# Residue replacements in a minibinder against a HicB family antitoxin

The target is a type II toxin-antitoxin system HicB family antitoxin from Burkholderiales.

Target sequence: MLSYPISLTPDDNGTLLVTFPDVPEAITVGDDEEDAKVQALDALEAAFEIYFAEKRSIPMPSKAKRGQSVVTLPALVTAKVLLADEMLRQNVRKAELARRLSVNQVQVDRLLNFGHSSKIEMVESAFAVLGKRLDVRAV

Starting binder sequence: MFAFRSPEEKEELIKIAEEFAEKYKGDKNFKKDFKKKVESRLKEFGYGKRMQNNLYPVLLHEIRQRAKENPLLKELIKKID

Here is the predicted structure of the unmutated complex.
Amino acid sequence: MLSYPISLTPDDNGTLLVTFPDVPEAITVGDDEEDAKVQALDALEAAFEIYFAEKRSIPMPSKAKRGQSVVTLPALVTAKVLLADEMLRQNVRKAELARRLSVNQVQVDRLLNFGHSSKIEMVESAFAVLGKRLDVRAV
Amino acid sequence: MFAFRSPEEKEELIKIAEEFAEKYKGDKNFKKDFKKKVESRLKEFGYGKRMQNNLYPVLLHEIRQRAKENPLLKELIKKID
């Protein structure tokens, strides 16, 4: 699971600006700390779409410093980030991935939509055709 | 703070905010019409709906900071907040 440090900055109207030391493109506002964490996940997913579309490596999180809050990616989002990183590392584009999986482009678009609820079996298959195996642990 | 792909996009939106505060004569729909104007420009910049939803409140945050020294933005934020 990937956990990104966040900075929460109060605004004059009582809302919180959310910024990410590791992901400059990710930015949002929450009504309070609880809402800020919900909005933070959405902002990260949106930023990751930009990184992937631009063929840029998604930044990995730094270790949180004392006093920093974190947002932990859900397991599925984490798996999709790792998949996107592996595709970039191997120079495998969406069309080639669709060919290896014997699926249409739309299914690959959904797989690399970080907010889409893809099935875990599809993620496992994608790693398999890249020569990788997804390892899952309960901690 | 780099929410936008370029500083030029942010400055254009600030200019739109200033113009809206100066020239917009509606009273009841000010907030709704301003949001629509910003979202339309964000769409023209190439941002999808998800990113528009994220960036709009960030723009408002920037406007509040600049309102401390900009009377047009101060007037605008009074109508939004």

All structures and outcomes are computed rather than measured, with each effect on binding predicted from a model's score for the interface.

## The binder's third helix and N-terminal loop

The first variant changes methionine 51 to valine and proline 57 to valine, both in the binder's third helix. Neither original residue has assignable contacts, because the starting design cannot be placed reliably on the target. By the score, the variant is inferior. Its placement is also uncertain, so contacts offer no explanation, and the starting design remains the running best.

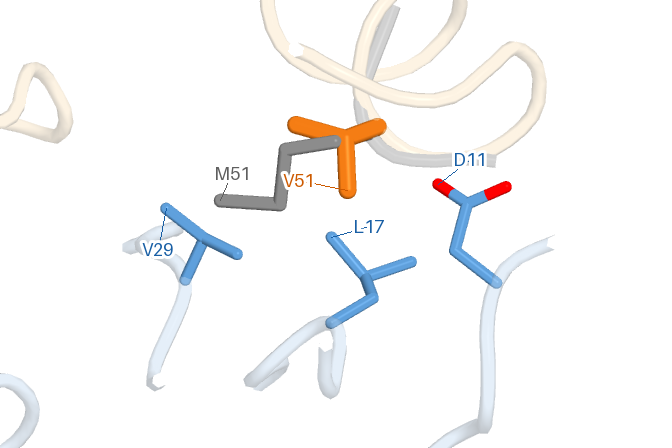
Binder methionine 51 to valine is superposed near target Asp11, Leu17 and Val29, with the old side chain gray, the new one orange and target residues blue. Dashes in these pictures mark polar contacts in a single prediction; the description keeps to bonds found in a majority of the models.

In the same unplaced helix, the next variant changes arginine 50 to asparagine and proline 57 to phenylalanine. It scores about level with the running best and is not kept. The model again finds no dependable arrangement of the two chains.

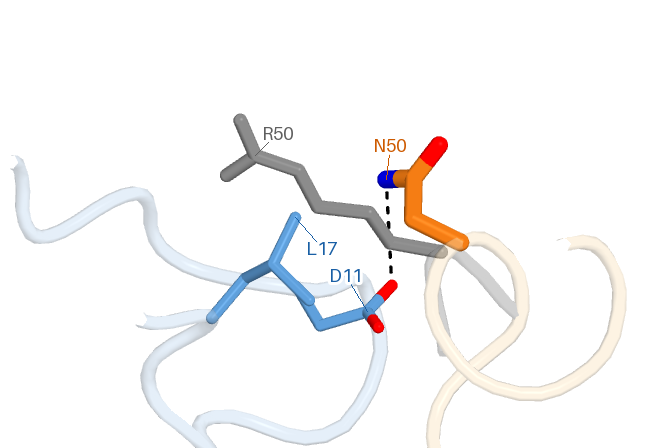
Binder arginine 50 to asparagine, superposed, with target Asp11 and Leu17.

Methionine 51 to asparagine is then paired with lysine 68 to aspartate, again at third-helix positions with no known partners. The result is inferior by the score. Without a reliable complex, the loss cannot be traced to either the polar side chain at 51 or the reversed charge at 68.

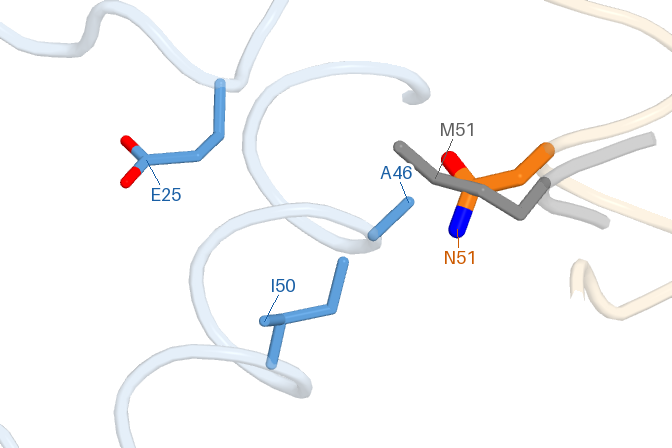
Binder methionine 51 to asparagine, with target Glu25, Ala46 and Ile50.

Leucine 55 to arginine and arginine 64 to tyrosine alter two more residues of this helix whose contacts are undefined. This variant is also inferior to the running best. How it meets the target is unresolved, as is the cause of the decline.

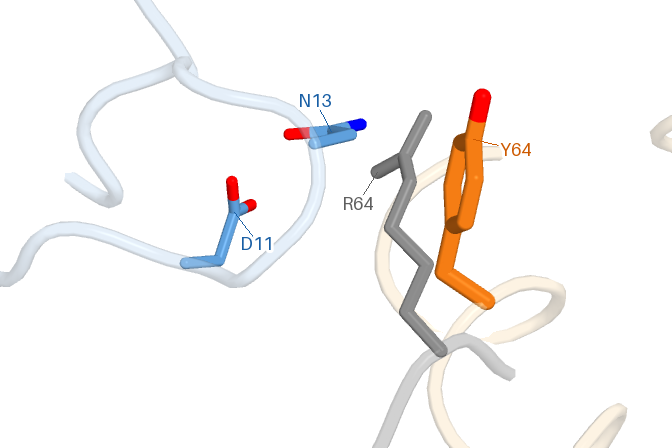
Binder arginine 64 to tyrosine, with target Asp11 and Asn13.

Phenylalanine 2 to leucine, in the binder's N-terminal loop, comes with methionine 51 to isoleucine; neither old residue has an established partner. The score is essentially unchanged, and the starting design stays. Both replacements preserve hydrophobic character, and the binder still lacks a settled position.

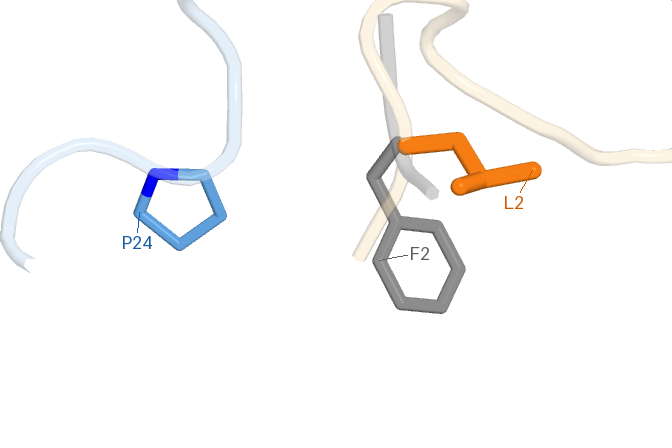
Binder phenylalanine 2 to leucine, with target Pro24.

Another variant changes phenylalanine 2 to methionine and lysine 68 to tyrosine, likewise with no prior contacts to compare. It is comparable to the running best by the score and is set aside. A flexible side chain in the loop and an aromatic one in the helix leave the placement in doubt.

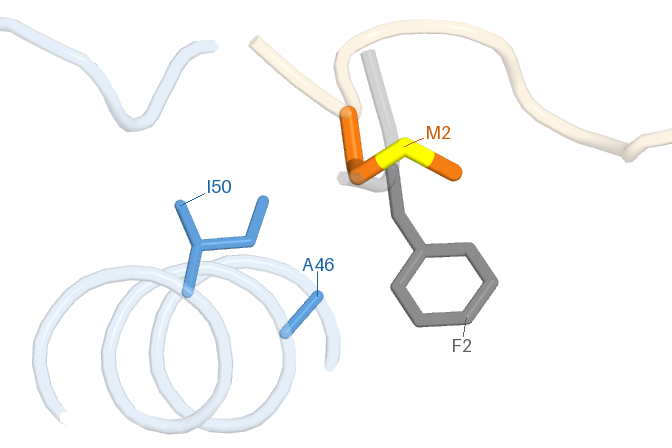
Binder phenylalanine 2 to methionine, superposed, with target Ala46 and Ile50.

Phenylalanine 2 to leucine returns alongside phenylalanine 4 to tyrosine, another loop position with undetermined contacts. By the score this variant is far superior, and it becomes the running best. The complex is now modelled with confidence, yet neither Leu2 nor Tyr4 of the binder touches the target consistently, so the effect may be indirect, perhaps through the loop's conformation. The earlier neutral result with Leu2 hints that Tyr4 matters, but no variant isolates it.

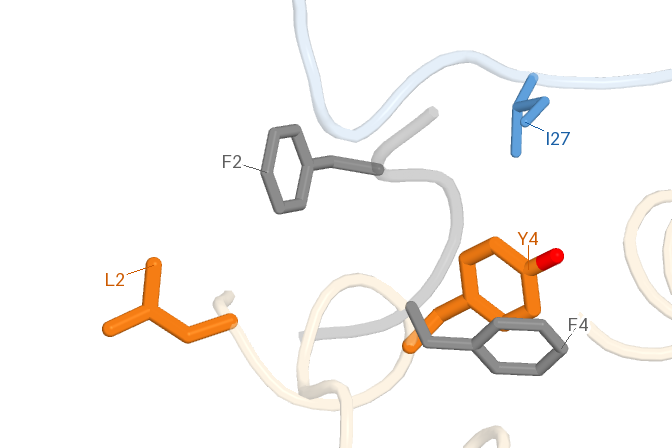
Binder phenylalanine 2 to leucine and phenylalanine 4 to tyrosine, superposed, with target Ile27.

## The target's acidic helix and neighboring strands

With Leu2 and Tyr4 carried forward, arginine 50 to glutamine is combined with arginine 64 to histidine. Binder Arg50 forms salt bridges with Asp42, Glu45 and Glu49 on a target helix and rests against its Ala46. Binder Arg64 pairs with target Asp11 and lies against Asn13. The variant is inferior by the score. The binder sits differently, with Gln50 hydrogen bonding through its backbone to target Asp11 and His64 making no lasting contact. Removing positive charge from both acidic sites plausibly explains the shift, although the two effects cannot be separated.

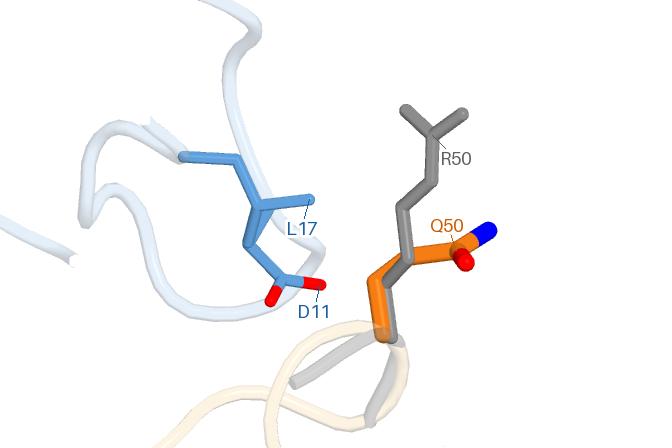
Binder arginine 50 to glutamine, superposed, with target Asp11 and Leu17.

Asparagine 53 to lysine and asparagine 54 to histidine lie about one helical turn beyond binder Arg50. Asn53 has no regular partner, while Asn54 hydrogen bonds to target Thr28 and Asp42 and contacts Ala43. The pair proves far superior by the score and enters the running best. Binder Lys53 adds a salt bridge to target Asp42. Binder His54 keeps the asparagine's interactions, extends its packing to target Gln39 and Asp42, and hydrogen bonds to the backbone of Ala43. The added charge probably suits the acidic helix, and the imidazole ring may fill the space between strand and helix better than an amide. Either replacement, or both, could account for the gain.

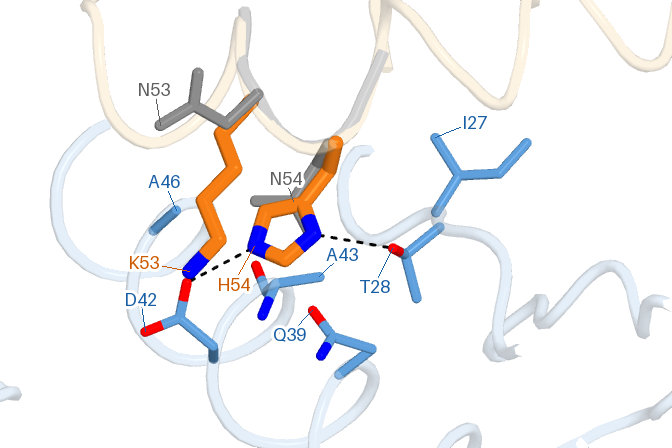
Binder asparagine 53 to lysine and asparagine 54 to histidine, with target Thr28, Gln39, Asp42 and Ala43.

The next variant changes arginine 5 to tyrosine and arginine 50 to leucine. Binder Arg5, in the loop, has no persistent contact at this stage, whereas Arg50 bridges to target Asp42, Glu45 and Glu49. The score rates the variant inferior. Binder Leu50 touches only target Ala46; elsewhere, binder Tyr4 gains contact with target Ile27, and binder Met51 loses target Ala47. Since Tyr5 does not engage the target either, the missing salt bridges are the likelier cause.

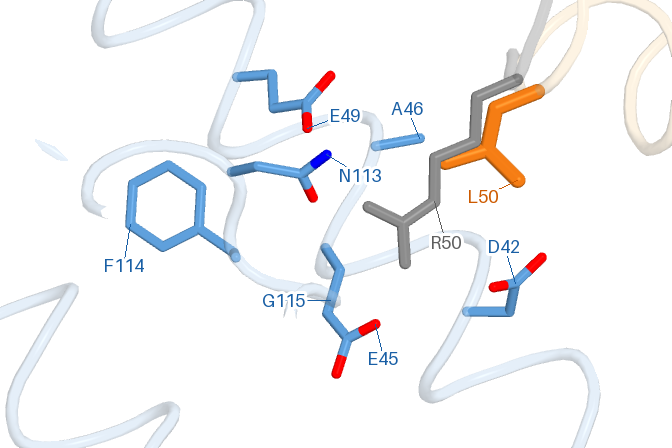
Binder arginine 50 to leucine, with target Asp42, Glu45, Ala46 and Glu49.

Arginine 50 to asparagine is revisited, now with proline 57 to threonine. Binder Arg50 holds the same acidic cluster, and Pro57 sits against target Val29 on a strand. Compared with the running best, this variant is inferior. Binder Thr57 still meets Val29, but Asn50 offers only a hydrogen bond to target Asp42. A short, neutral amide probably cannot match arginine's reach and charge. Asn50 may have been tolerated in the starting design because there was no well-defined interface to disrupt.

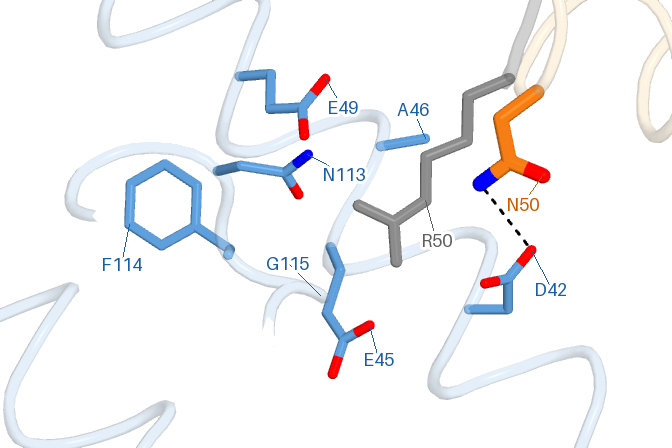
Binder arginine 50 to asparagine, with target Asp42, Glu45, Ala46 and Glu49.

Arginine 50 to phenylalanine and methionine 51 to leucine replace the salt-bridging residue together with its neighbor, which covers target Ala46 and Ala47. This combination is far inferior by the score. The model can no longer position the binder reliably, so new contacts cannot be assigned. A nonpolar ring is likely a poor match for clustered carboxylates, and branched leucine may fit the alanine surface less well than flexible methionine.

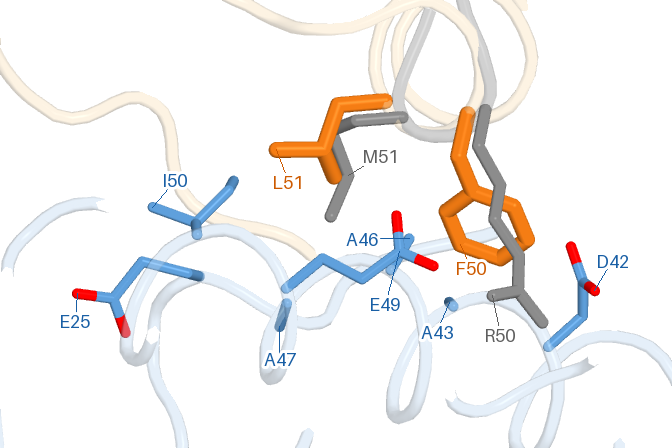
Binder arginine 50 to phenylalanine and methionine 51 to leucine, superposed, with target Asp42, Ala46, Ala47 and Glu49.

## The binder's N-terminus and the interface rim

Methionine 1 to leucine is tested with lysine 68 to proline. Binder Met1 lies against target Ile27, and binder Lys68 only grazes Asp12 in a target loop. By the score there is little difference, and the running best stands. Neither new residue maintains a target contact, which suggests that both old contacts are dispensable. Even proline, which usually disturbs a helix, appears tolerated here.

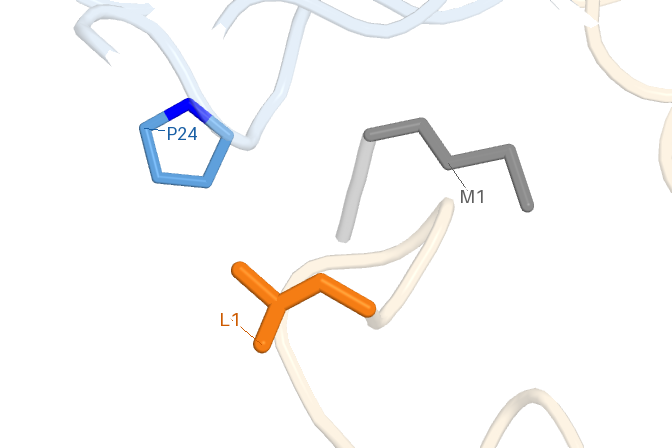
Binder methionine 1 to leucine, superposed, with target Pro24.

Methionine 1 to tyrosine and lysine 68 to asparagine alter the same contacts with target Ile27 and Asp12. The variant scores on a par with the running best and is not adopted. Binder Tyr1 spreads over target Leu17 and Ile27, while Asn68 has no stable partner. Additional hydrophobic contact from the chain's end thus seems to bring little, possibly because termini are mobile.

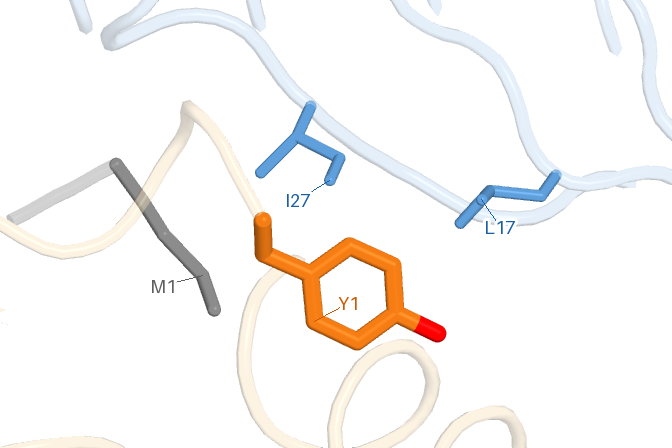
Binder methionine 1 to tyrosine, superposed, with target Leu17 and Ile27.

## Positions in and around the binder's third helix

Tyrosine 47 to leucine accompanies arginine 50 to lysine. Binder Tyr47, in the loop before the third helix, has no consistent contact, while Arg50 pairs with target Asp42, Glu45 and Glu49. The outcome is roughly equivalent by the score, and neither replacement is retained. Binder Leu47 brushes target Ile50, and binder Lys50 keeps the Ala46 contact and the Glu49 salt bridge. Set beside the neutral replacements at 50, this suggests that a long, positive side chain matters more than the full set of salt bridges, although Leu47 could be compensating.

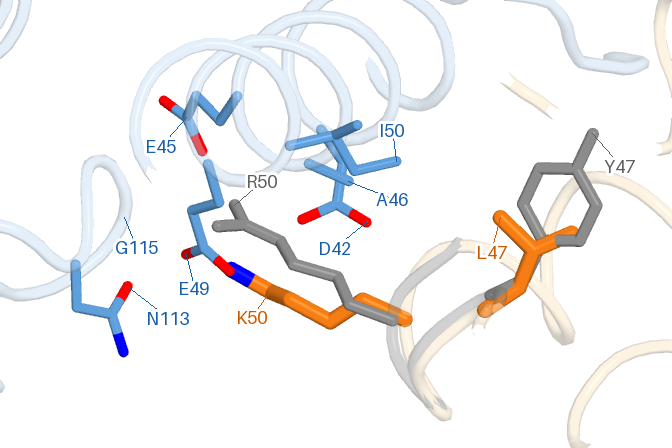
Binder tyrosine 47 to leucine and arginine 50 to lysine, with target Asp42, Glu45, Ala46, Glu49 and Ile50.

Methionine 1 to serine is combined with isoleucine 63 to valine. Binder Met1 contacts target Ile27, whereas Ile63, in the third helix, has no sustained target contact. The variant is superior by the score and takes over as the running best. Neither Ser1 nor Val63 engages the target steadily, so contacts do not explain the gain. A more polar terminus or altered packing within the binder might contribute.

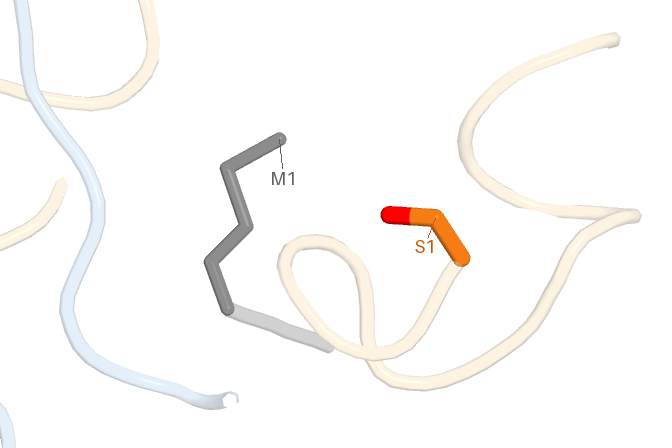
Binder methionine 1 to serine, superposed, with no target residue near enough to be drawn.

On this background, lysine 53 to arginine is paired with leucine 55 to methionine. Binder Lys53 forms a salt bridge with target Asp42, and binder Leu55 lightly touches target Ile27. The score places this variant as inferior. Binder Arg53 keeps the salt bridge and adds a hydrogen bond to target Gln39, while Met55 loses the light contact. An extra hydrogen bond therefore does not ensure better predicted binding. The bulkier guanidinium may fit less well, or Leu55 may help support the binder's fold.

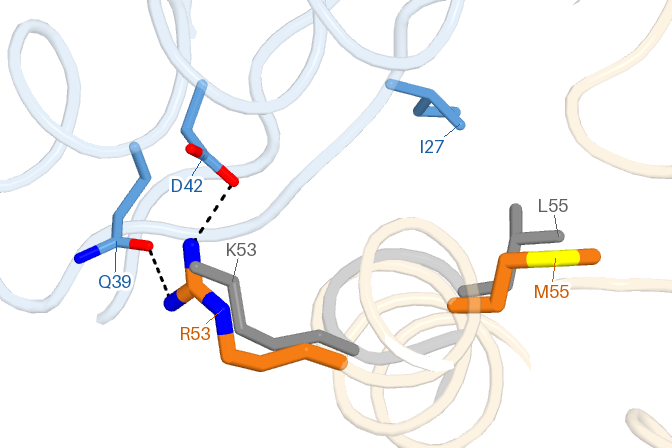
Binder lysine 53 to arginine and leucine 55 to methionine, with target Ile27, Gln39 and Asp42.

Lysine 10 to aspartate and glutamate 69 to lysine reverse charges in the binder's first and third helices, at positions with no regular target partner. The score stays about the same, and the running best is unchanged. The new residues likewise form no lasting contacts. A salt bridge between binder Arg5 and target Glu54 disappears, which suggests that it contributes little.

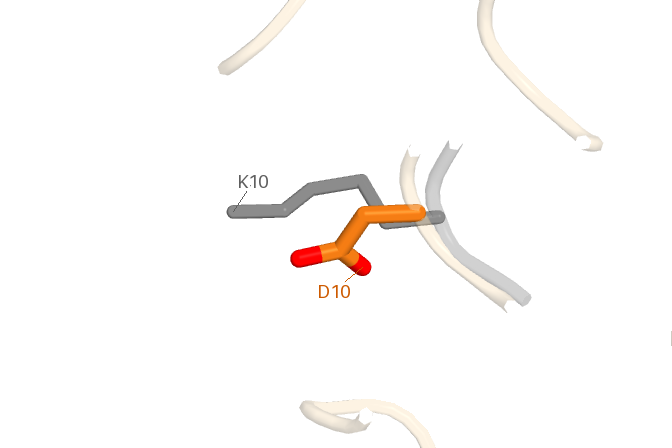
Binder lysine 10 to aspartate, with no target residue near enough to be drawn.

## The interface as a whole

The best design overall is the variant that introduces methionine 1 to serine and isoleucine 63 to valine. It also carries phenylalanine 2 to leucine, phenylalanine 4 to tyrosine, asparagine 53 to lysine and asparagine 54 to histidine. It is far superior to the starting design by the score, and its interface is predicted with confidence.

Final binder sequence: SLAYRSPEEKEELIKIAEEFAEKYKGDKNFKKDFKKKVESRLKEFGYGKRMQKHLYPVLLHEVRQRAKENPLLKELIKKID

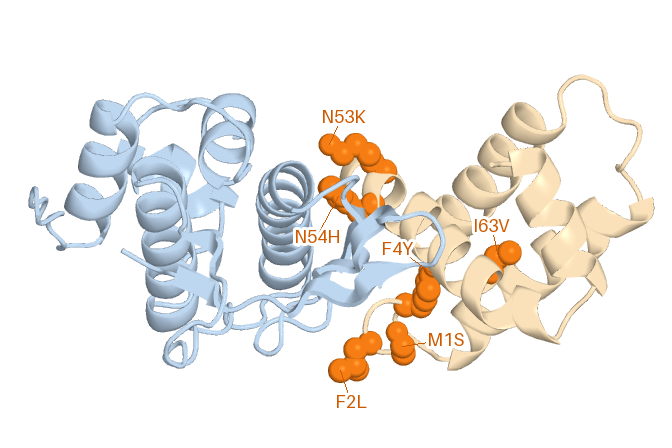
The whole final complex, with the target pale blue, the binder pale orange and side chains that differ from the start as orange spheres.

The predictions favor a binder helix with positive charge toward both ends and close packing between them. At one end, binder position 50 calls for arginine or lysine facing the target's Asp42, Glu45 and Glu49. Nearby, the favored pair is binder Lys53, which bridges to target Asp42, and His54, which packs and hydrogen bonds between target Thr28 and the acidic helix. At the other end, binder His61, Arg64 and Gln65 converge on target Asp11, although only Arg64 among them is varied, and never alone.

The nonpolar contacts come from binder Met51 on target Ala46, Ala47 and Ile50, binder Pro57 on target Val29, and binder Val58 on target Leu17, Ile27 and Thr28. The outlying salt bridges, from binder Arg5 to target Glu54 and binder Lys68 to target Asp12, appear less important. The predictions also favor the binder pairs Leu2 with Tyr4 and Ser1 with Val63, for reasons that direct contacts do not reveal.

Above all, the predictions disfavor a neutral or hydrophobic side chain at binder position 50 once the interface is established. More tentatively, since every replacement comes with another, they argue against removing the charge at binder position 64, exchanging Met51 for valine, asparagine or leucine, and combining Arg53 with Met55.